# Reshaping a nanobody against an SseB domain protein

The target is an SseB protein N-terminal domain-containing protein from an Alphaproteobacteria bacterium. The site combines strands, a neighbouring helix and loop residues.

Target sequence: MPDASQHRRVQAKLKELIERASTAAEINFETGNRVAPQGFAIREDGSRFVFEPIPAASNAGTASMIRAAFAQEKVVCYVLIVAASSKGKQFVLFTAEDEFGLMVGQREIIMQPTRHLGPLEIINSDFAEGLFVGLLPYQESSPAKRASPLPSSPPADKAATR

The binder is a 123-residue nanobody that starts as: QVQLVETGGGLVQAGGSLRLSCVASGGNRRILEEGWFRQAPGKERDFVAGINVDDGSTYYQDSVKGRFTISRDNAKNTVYLQMNSLKPEDTAVYYCKATAVNRYVPGIRILVWGRGTLVTVSS

The predicted pose of the binder on its target:
Amino acid sequence: MPDASQHRRVQAKLKELIERASTAAEINFETGNRVAPQGFAIREDGSRFVFEPIPAASNAGTASMIRAAFAQEKVVCYVLIVAASSKGKQFVLFTAEDEFGLMVGQREIIMQPTRHLGPLEIINSDFAEGLFVGLLPYQESSPAKRASPLPSSPPADKAATR
Amino acid sequence: QVQLVETGGGLVQAGGSLRLSCVASGGNRRILEEGWFRQAPGKERDFVAGINVDDGSTYYQDSVKGRFTISRDNAKNTVYLQMNSLKPEDTAVYYCKATAVNRYVPGIRILVWGRGTLVTVSS
């Protein structure tokens, strides 16, 4: 485990990334654009890119292909935005990860009285089903050793992008 | 990394024409789709036209149909936007966008934007 100071820096970094992803998700949600699945990634040289996962025949296959692509792109940090459901409710989940830590955020999709996203909440990843984590290239100090569970919904149509 | 560079912007009279070009570079990436977006001052970035690289399918915002034509030269990795019958409301910074994959491991689509080129249509 990193020391307390490094742990705080990792938590602040990952939280900032989730907050950026949450803002992007809200803009897309309000304008009727596709919210998920997509994400932001940071390479070891500090360059950034927006990405969309390409689904495979299974969720395990999808995670494996993302992991391989992240290795080729030398990704060291990411946030992935997915749709999920739990106990009859619908959520946008944000999973952010680097070599030192993992953070999960969520926003409920609320349809009544108007369609909107609820507030961003940081949650304990142990209780969330359908998480897509462990996507970073293998390193001994990496939290990526934890297996990613399945995403619960199919990708949105990508016929046009904003 | 894929990089996109737009050229061809400038000042033109209403009713005139311009041709925008967007050259893509990046050796280990395959481009799947390309398009043009525009952003007028104080406005959000709007879709203009798109092309699927593999099958050549094209898509247009309704306000530009019949006036604008998107095309691609695959050998040059260049997408074009031919803009005819230009109107003052077409004034904007025009951005090229591409969706690309790594040639060897296509597990994600990478979204790339150019820096933009200014088009000003005077009345």
């Amino acid at each position: 485990m990193p020391d307390a100071s490094q742990h705080r820096r990792v938590q602040a970094k990952l939280k900032e990334l989730i907050e950026r992803a949450s803002t992007a998700a809200e803009i897309n949600f309000e304008t009727g654009n596709r919210v998920a699945p997509q994400g932001f990634a940071i390479r070891e040289d500090g360059s950034r890119f927006v990405f969309e996962p390409i689904p495979a025949a299974s969720n395990a296959g999808t995670a494996s292909m993302i992991r391989a692509a992240f290795a080729q792109e030398k990704v060291v940090c990411y946030v992935l935005i997915v749709a999920a459901s739990s106990k009859g409710k619908q959520f946008v989940l944000f999973t952010a990860e680097d070599e030192f830590g993992l953070m999960v955020g969520q926003r409920e999709i609320i349809m009544q009285p108007t369609r909107h996203l609820g507030p961003l909440e940081i949650i304990n990843s142990d209780f969330a089903e359908g998480l897509f984590v462990g996507l970073l290239p293998y390193q001994e100090s990496s939290p990526a050793k934890r297996a990613s569970p399945l995403p619960s919904s199919p990708p949105a149509d990508k016929a046009a992008t904003r | 990394q894929v990089q996109l560079v737009e050229t061809g912007g400038g000042l033109v009279q209403a009713g005139g024409s311009l041709r925008l070009s967007c050259v893509a570079s990046g050796g280990n990436r395959r481009i799947l789709e390309e398009g043009w977006f525009r952003q007028a001052p104080g406005k959000e970035r709007d879709f203009v036209a798109g092309i699927n690289v593999d099958d050549g399918s094209t898509y247009y915002q309704d306000s530009v149909k019949g006036r604008f034509t998107i095309s691609r030269d695959n050998a040059k990795n260049t997408v074009y936007l031919q803009m005819n019958s230009l109107k003052p409301e077409d004034t904007a910074v025009y951005y090229c966008k591409a969706t690309a994959v790594n040639r060897y491991v296509p597990g994600i689509r990478i979204l790339v934007w150019g820096r933009g080129t200014l088009v000003t249509v005077s009345s």

Every structure and change in binding here comes from computation, not experiment. Numbering runs sequentially along each chain, without an antibody scheme. Each variant is made from, and compared with, the incumbent, the best design so far. Substitutions are always in the binder.

## Pro106Glu

Pro106, in CDR3, only grazes target Ile54 and Met65. Which way, if any, does binding move with glutamate here?

Predicted binding stays about level, and the starting design remains the incumbent. Glutamate grazes the same residues, while binder Asn102 gains a hydrogen bond to target Glu73. Position 106 probably makes too little contact to matter much.

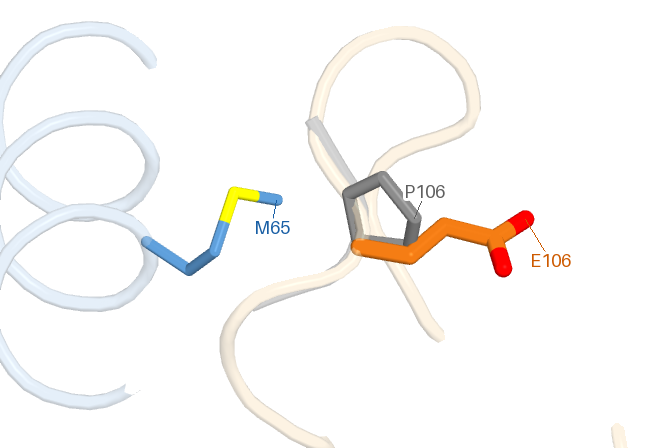
Pro106Glu beside target Met65, with the old side chain gray, the new one orange and the target blue. These views use one predicted model apiece and draw its polar contacts as dashes; the text counts only contacts that most of the models share.

## Val105Trp and Arg109Tyr

In CDR3, Val105 rests on target Ala68, Ala69 and Gln72. Arg109 shares a backbone hydrogen bond with target Glu52 and lies against Ile54. Would two aromatic replacements compromise the hold?

Yes, the predicted hold weakens. No reliable pose emerges, so contacts cannot explain the loss. Tryptophan may crowd the helix, but either substitution could be responsible.

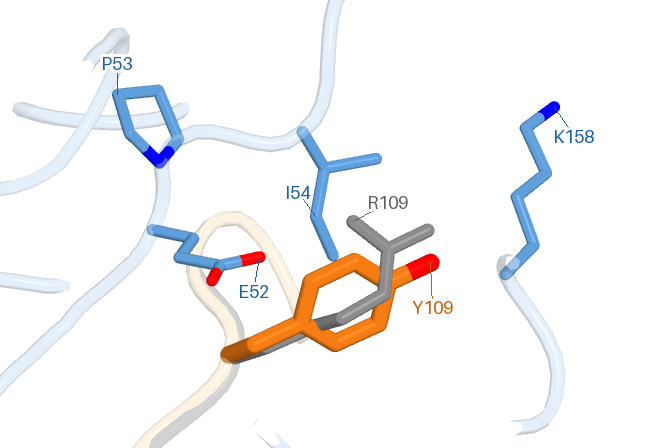
Arg109Tyr with target Glu52, Pro53 and Ile54.

## Gly107Arg

Gly107, in CDR3, forms a backbone hydrogen bond with target Ile54. Does arginine reduce how well the binder holds on?

Yes, the modelled hold is greatly reduced, and the binder cannot be placed with confidence. A plausible reason is that this close backbone approach leaves little room for a long side chain.

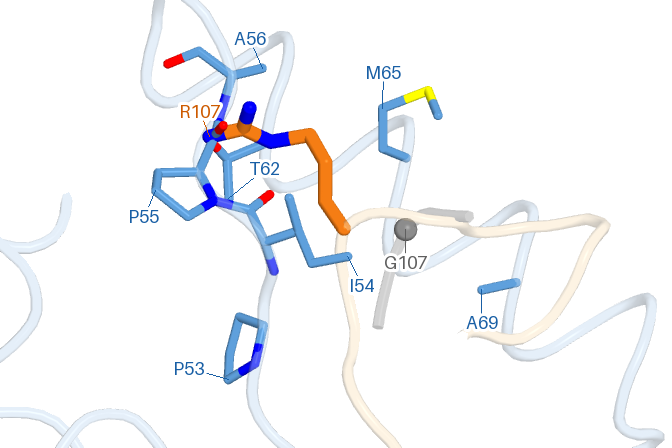
Gly107Arg laid onto the earlier pose, with target Pro53, Ile54, Met65 and Ala69.

## Pro106Glu and Ile110Tyr

Pro106 skims target Ile54 and Met65, while Ile110, also in CDR3, sits against target Phe49 and Glu73. Do glutamate and tyrosine at these positions leave binding unchanged?

Yes, roughly, according to the prediction, and neither is kept. Tyr110 retains both contacts and adds a hydrogen bond to target Glu73, while Glu106 stays peripheral. The pose shifts: among other changes, binder Ile108 loses target Ile66, and binder Glu44 approaches the like-charged target Glu30. Gains and losses may cancel.

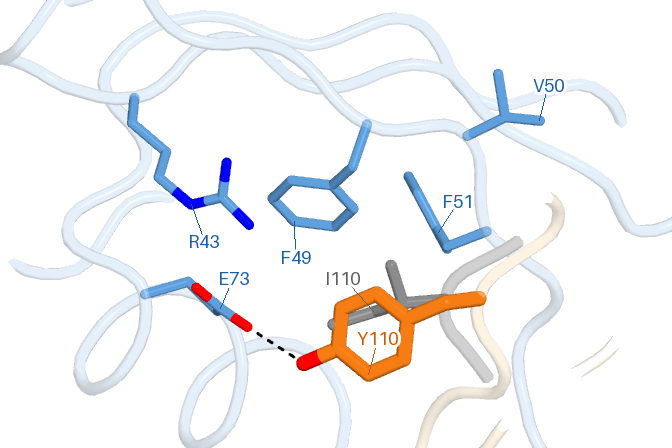
Ile110Tyr with target Arg43, Phe49 and Glu73.

## Arg29Tyr

Arg29, in CDR1, forms a salt bridge with target Glu73 and lies near the positive target Arg43. Is the tyrosine variant an improvement over the incumbent?

Yes, a large predicted improvement, and it becomes the incumbent. Tyr29 both leans on target Glu73 and hydrogen-bonds to it. The neutral ring probably keeps that partner engaged while removing repulsion from target Arg43.

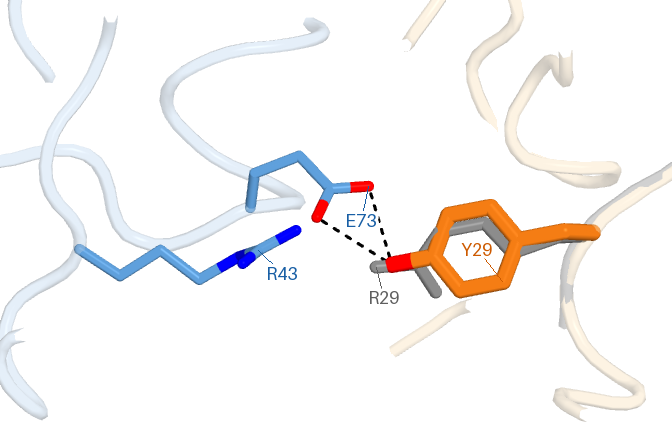
Arg29Tyr with target Arg43 and Glu73.

## Tyr29Leu

Tyr29 now meets target Glu73 through packing and a hydrogen bond. True or false: leucine would boost affinity?

False; predicted affinity goes down, so tyrosine stays. Leu29 scarcely reaches target Glu73, and binder Gln1 loses its packing against target Arg43. Leucine is also neutral, which suggests that tyrosine's reach and hydroxyl contribute beyond simply removing a charge.

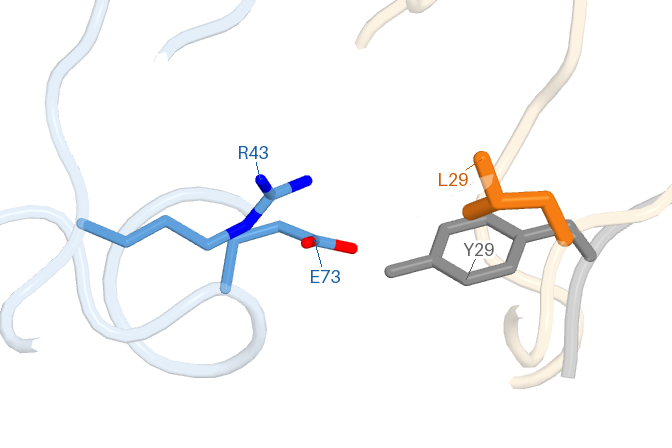
Tyr29Leu with target Arg43 and Glu73.

## Arg109Asp

In the incumbent, Arg109 makes both a backbone hydrogen bond and a salt bridge with target Glu52, and rests on Ile54. In which direction, if any, does aspartate move binding?

Sharply downward, the prediction says, and no dependable pose is found. Reversing the charge probably turns attraction to target Glu52 into repulsion, and the shorter side chain offers less surface for packing.

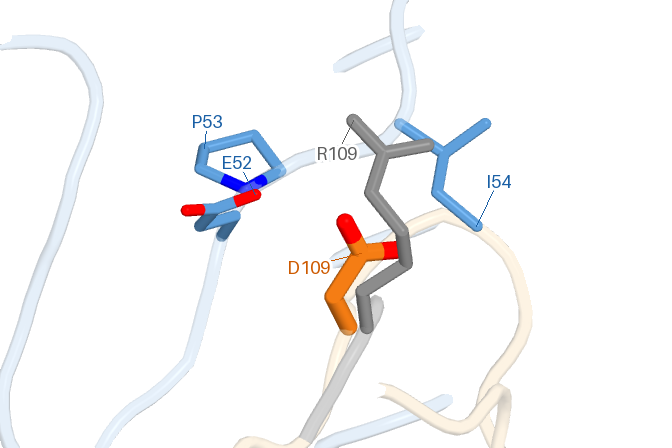
Arg109Asp laid onto the earlier pose, with target Glu52, Pro53 and Ile54.

## Asn102Gly and Ile108Met

In CDR3, Asn102 touches target Gln72, and Ile108 sits among target Phe49, Phe51, Ile66, Ala69 and Phe70. Would glycine and methionine, respectively, compromise the hold?

Yes, the computed hold is far weaker. Gly102 hardly meets target Gln72, Met108 loses target Ile66, and binder Leu111 loses target Phe51. Branched isoleucine may fill this hydrophobic pocket better than flexible methionine, although glycine could also loosen the loop. The two effects cannot be separated.

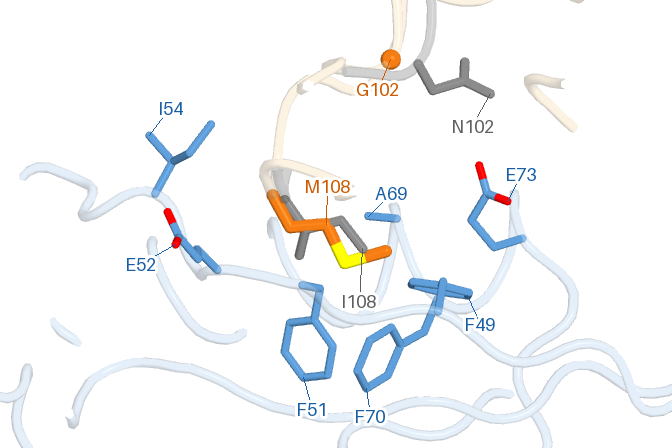
Ile108Met and Asn102Gly with target Phe49, Phe51, Ala69 and Phe70.

## Leu111Pro

Leu111, in CDR3, pairs its backbone with that of target Val50 and lies across Val50, Phe51 and Glu52. Does proline reduce the binder's grip?

Yes, the predicted grip is reduced. Only packing against target Val50 survives. Proline has no backbone NH and fits strand pairing poorly, which probably explains the lost hydrogen bond and much of the setback.

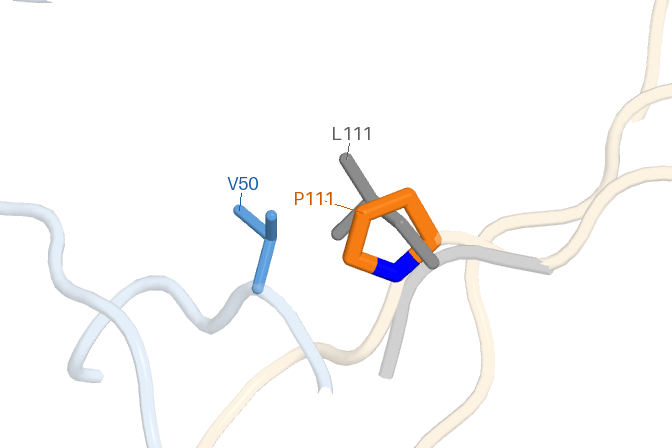
Leu111Pro beside target Val50, with the old binder laid onto the new pose.

## Tyr29Ser and Leu111Phe

Tyr29 hydrogen-bonds to target Glu73, while Leu111 covers target Val50, Phe51 and Glu52. Do serine at 29 and phenylalanine at 111 leave binding unchanged?

No, predicted binding goes down, and the incumbent stands. Ser29 has no lasting target contact, whereas Phe111 preserves leucine's packing and backbone bond. That points to serine being too short, though this variant does not isolate it.

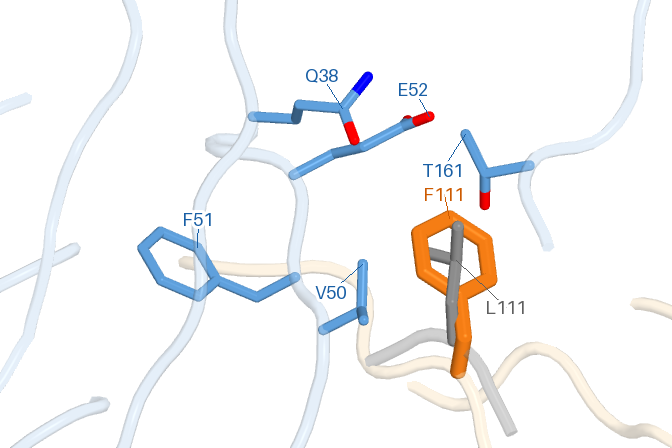
Leu111Phe with target Gln38, Val50, Phe51 and Glu52.

## Gly107Ser and Ile108Phe

In the incumbent, Gly107 lightly brushes target Pro53, Ile54, Met65, Ile66 and Ala69, and Ile108 occupies the hydrophobic pocket. Is the variant with serine and phenylalanine an improvement?

No, it is a predicted step backward. Ser107 makes a backbone hydrogen bond with target Ile54, Phe108 keeps the pocket contacts, and both reach target Met65. However, binder Val105 loses target Gln72, binder Leu111 loses target Phe51, and binder Arg109 loses its salt bridge. The added bulk may gain local contact at the expense of its neighbours' fit.

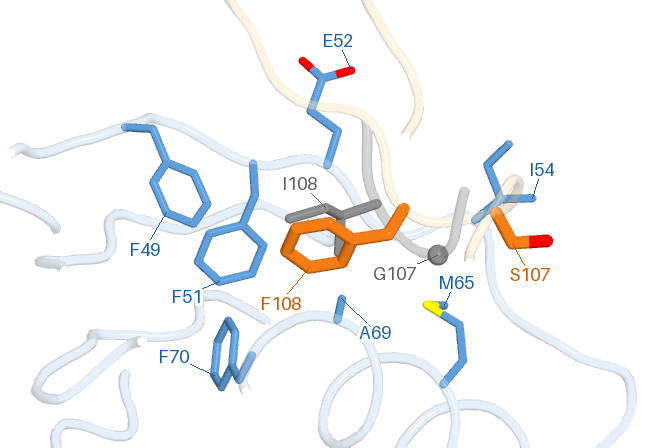
Ile108Phe and Gly107Ser with target Phe49, Phe51, Ile54, Met65 and Phe70.

## Val105Ala

Val105 currently rests on Ala68 and Gln72 of the target helix. True or false: alanine would boost affinity?

True; predicted affinity goes up, and Ala105 joins Tyr29 in the incumbent. Alanine keeps both contacts and adds target Ala69. Binder Tyr104 settles against target Gln72, although binder Arg109 loses its salt bridge. A smaller side chain probably lets the loop sit closer to the helix.

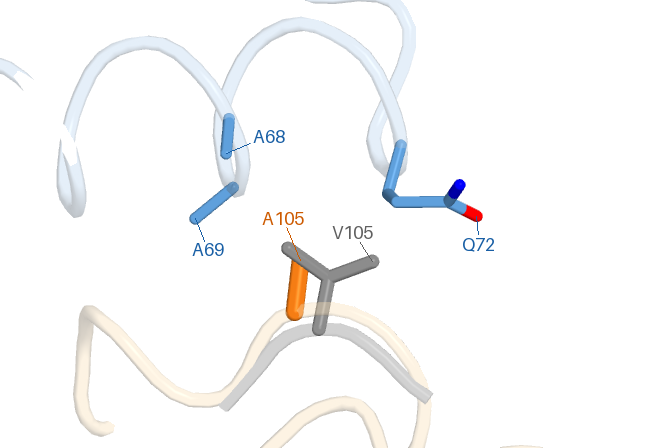
Val105Ala with target Ala68, Ala69 and Gln72.

## Ile110Gly

Ile110 lies against target Phe49 and Glu73. Which way, if any, does binding move with glycine?

Steeply downward in the prediction. Gly110 loses both contacts and only skims target Val50 and Phe51. Binder Arg109 regains its salt bridge, but that does not compensate. Removing the side chain probably uncovers hydrophobic surface and makes the paired strand more flexible.

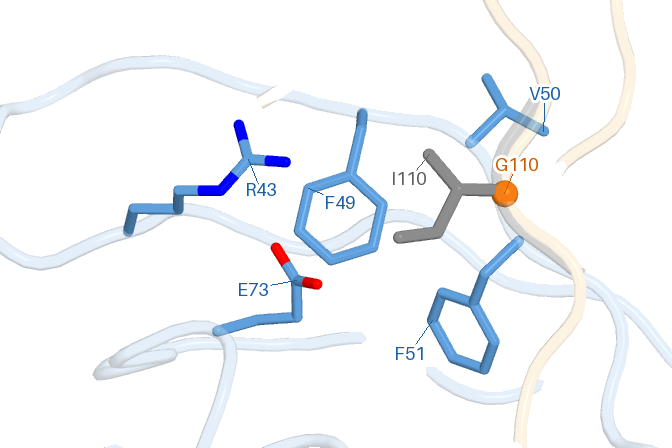
Ile110Gly with target Phe49, Val50, Phe51 and Glu73.

## Ile108Gln and Arg109Trp

Ile108 sits in the pocket, while Arg109 pairs with the backbone of target Glu52, touches Ile54 and lies near the like-charged target Arg34. Would glutamine and tryptophan compromise the hold?

Yes, the expected hold is much weaker, and there is no trustworthy pose to inspect. Burying a polar amide among hydrophobic residues is probably costly, but the bulky tryptophan may contribute too.

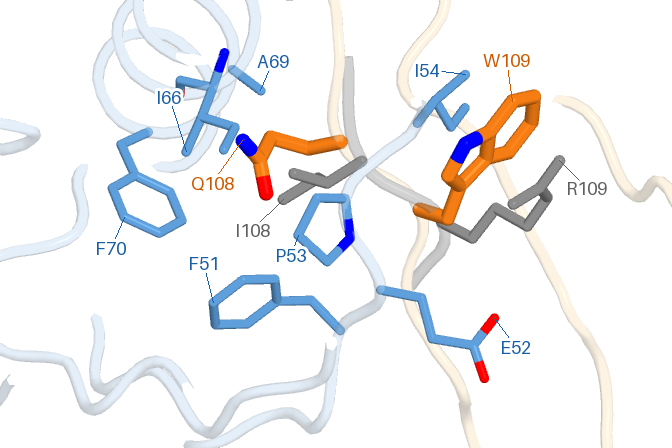
Arg109Trp and Ile108Gln laid onto the earlier pose, with target Phe51, Glu52, Ile54, Ile66 and Phe70.

## Pro106Ala

Pro106 now makes only a glancing contact with target Ile54. Does alanine reduce how well the binder holds on?

No, the predicted hold is about the same, and proline stays. Ala106 brushes target Ile54 and Met65, and binder Asn102 gains contact with target Gln72. Like glutamate before it, alanine suggests that the loop does not depend on proline's rigidity.

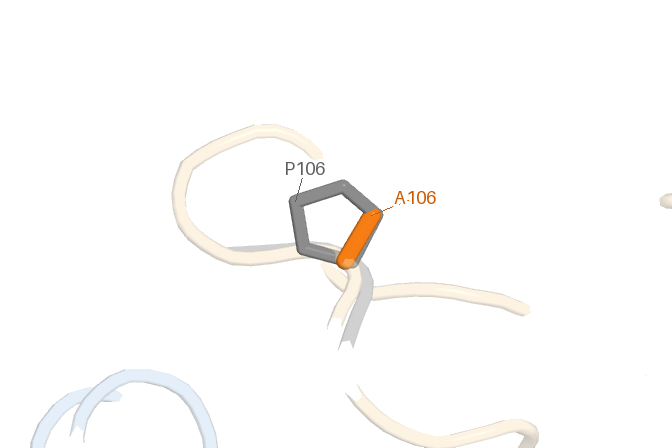
Pro106Ala, with no target residue near enough to draw.

## Tyr104Thr and Leu111Phe

Tyr104, in CDR3, leans on target Gln72. Leu111 bonds to the backbone of target Val50 and covers Val50, Phe51 and Glu52. Do threonine and phenylalanine leave binding unchanged?

No, predicted binding goes up, and both are kept. Thr104 still meets target Gln72, and Phe111 retains everything except the contact with target Phe51. Binder Arg109 recovers its salt bridge with target Glu52. That may help, but the contacts do not clearly explain the gain, and neither substitution can take sole credit.

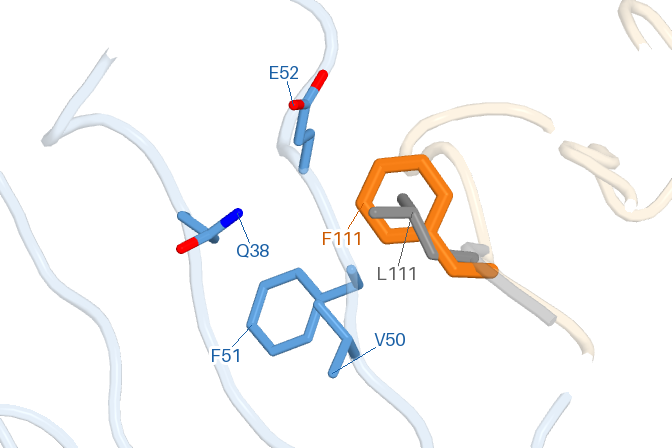
Leu111Phe alongside target Gln38, Val50, Phe51 and Glu52.

## The resulting design

The best design overall carries Arg29Tyr, Tyr104Thr, Val105Ala and Leu111Phe. Its predicted binding is far better than that of the starting design, and its interface is modelled with confidence.

Final sequence: QVQLVETGGGLVQAGGSLRLSCVASGGNYRILEEGWFRQAPGKERDFVAGINVDDGSTYYQDSVKGRFTISRDNAKNTVYLQMNSLKPEDTAVYYCKATAVNRTAPGIRIFVWGRGTLVTVSS

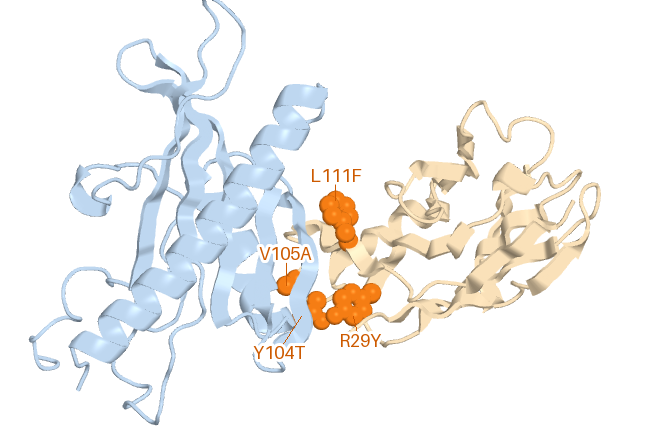
The final complex, with the target pale blue, the binder pale orange and the side chains that differ from the start as orange spheres.

## What this target wants from a binder

The predictions favor a CDR3 that runs along the target's strand, with binder positions 107, 109 and 111 making backbone hydrogen bonds to target Ile54, Glu52 and Val50. Between them, binder Ile108 fills the hydrophobic pocket, and position 110 needs a substantial side chain, isoleucine or tyrosine, over target Phe49. Glycine suits 107, arginine suits 109 beside target Glu52, and either leucine or phenylalanine fits 111.

Along the target helix, they favor a small alanine at binder position 105 and a tyrosine at 29, which reaches target Glu73 without repelling Arg43. Threonine at 104 is supported only together with Phe111, and position 106 tolerates both replacements tried. Binder Gln1 also hydrogen-bonds to target Arg43, Asp45 and Ser47, though no variant tests it.

The predictions argue against arginine at 107, aspartate at 109, glycine at 110, proline at 111, and a positive or short side chain at 29. Replacing Ile108 or enlarging position 105 also looks unfavorable, although that evidence comes from paired substitutions.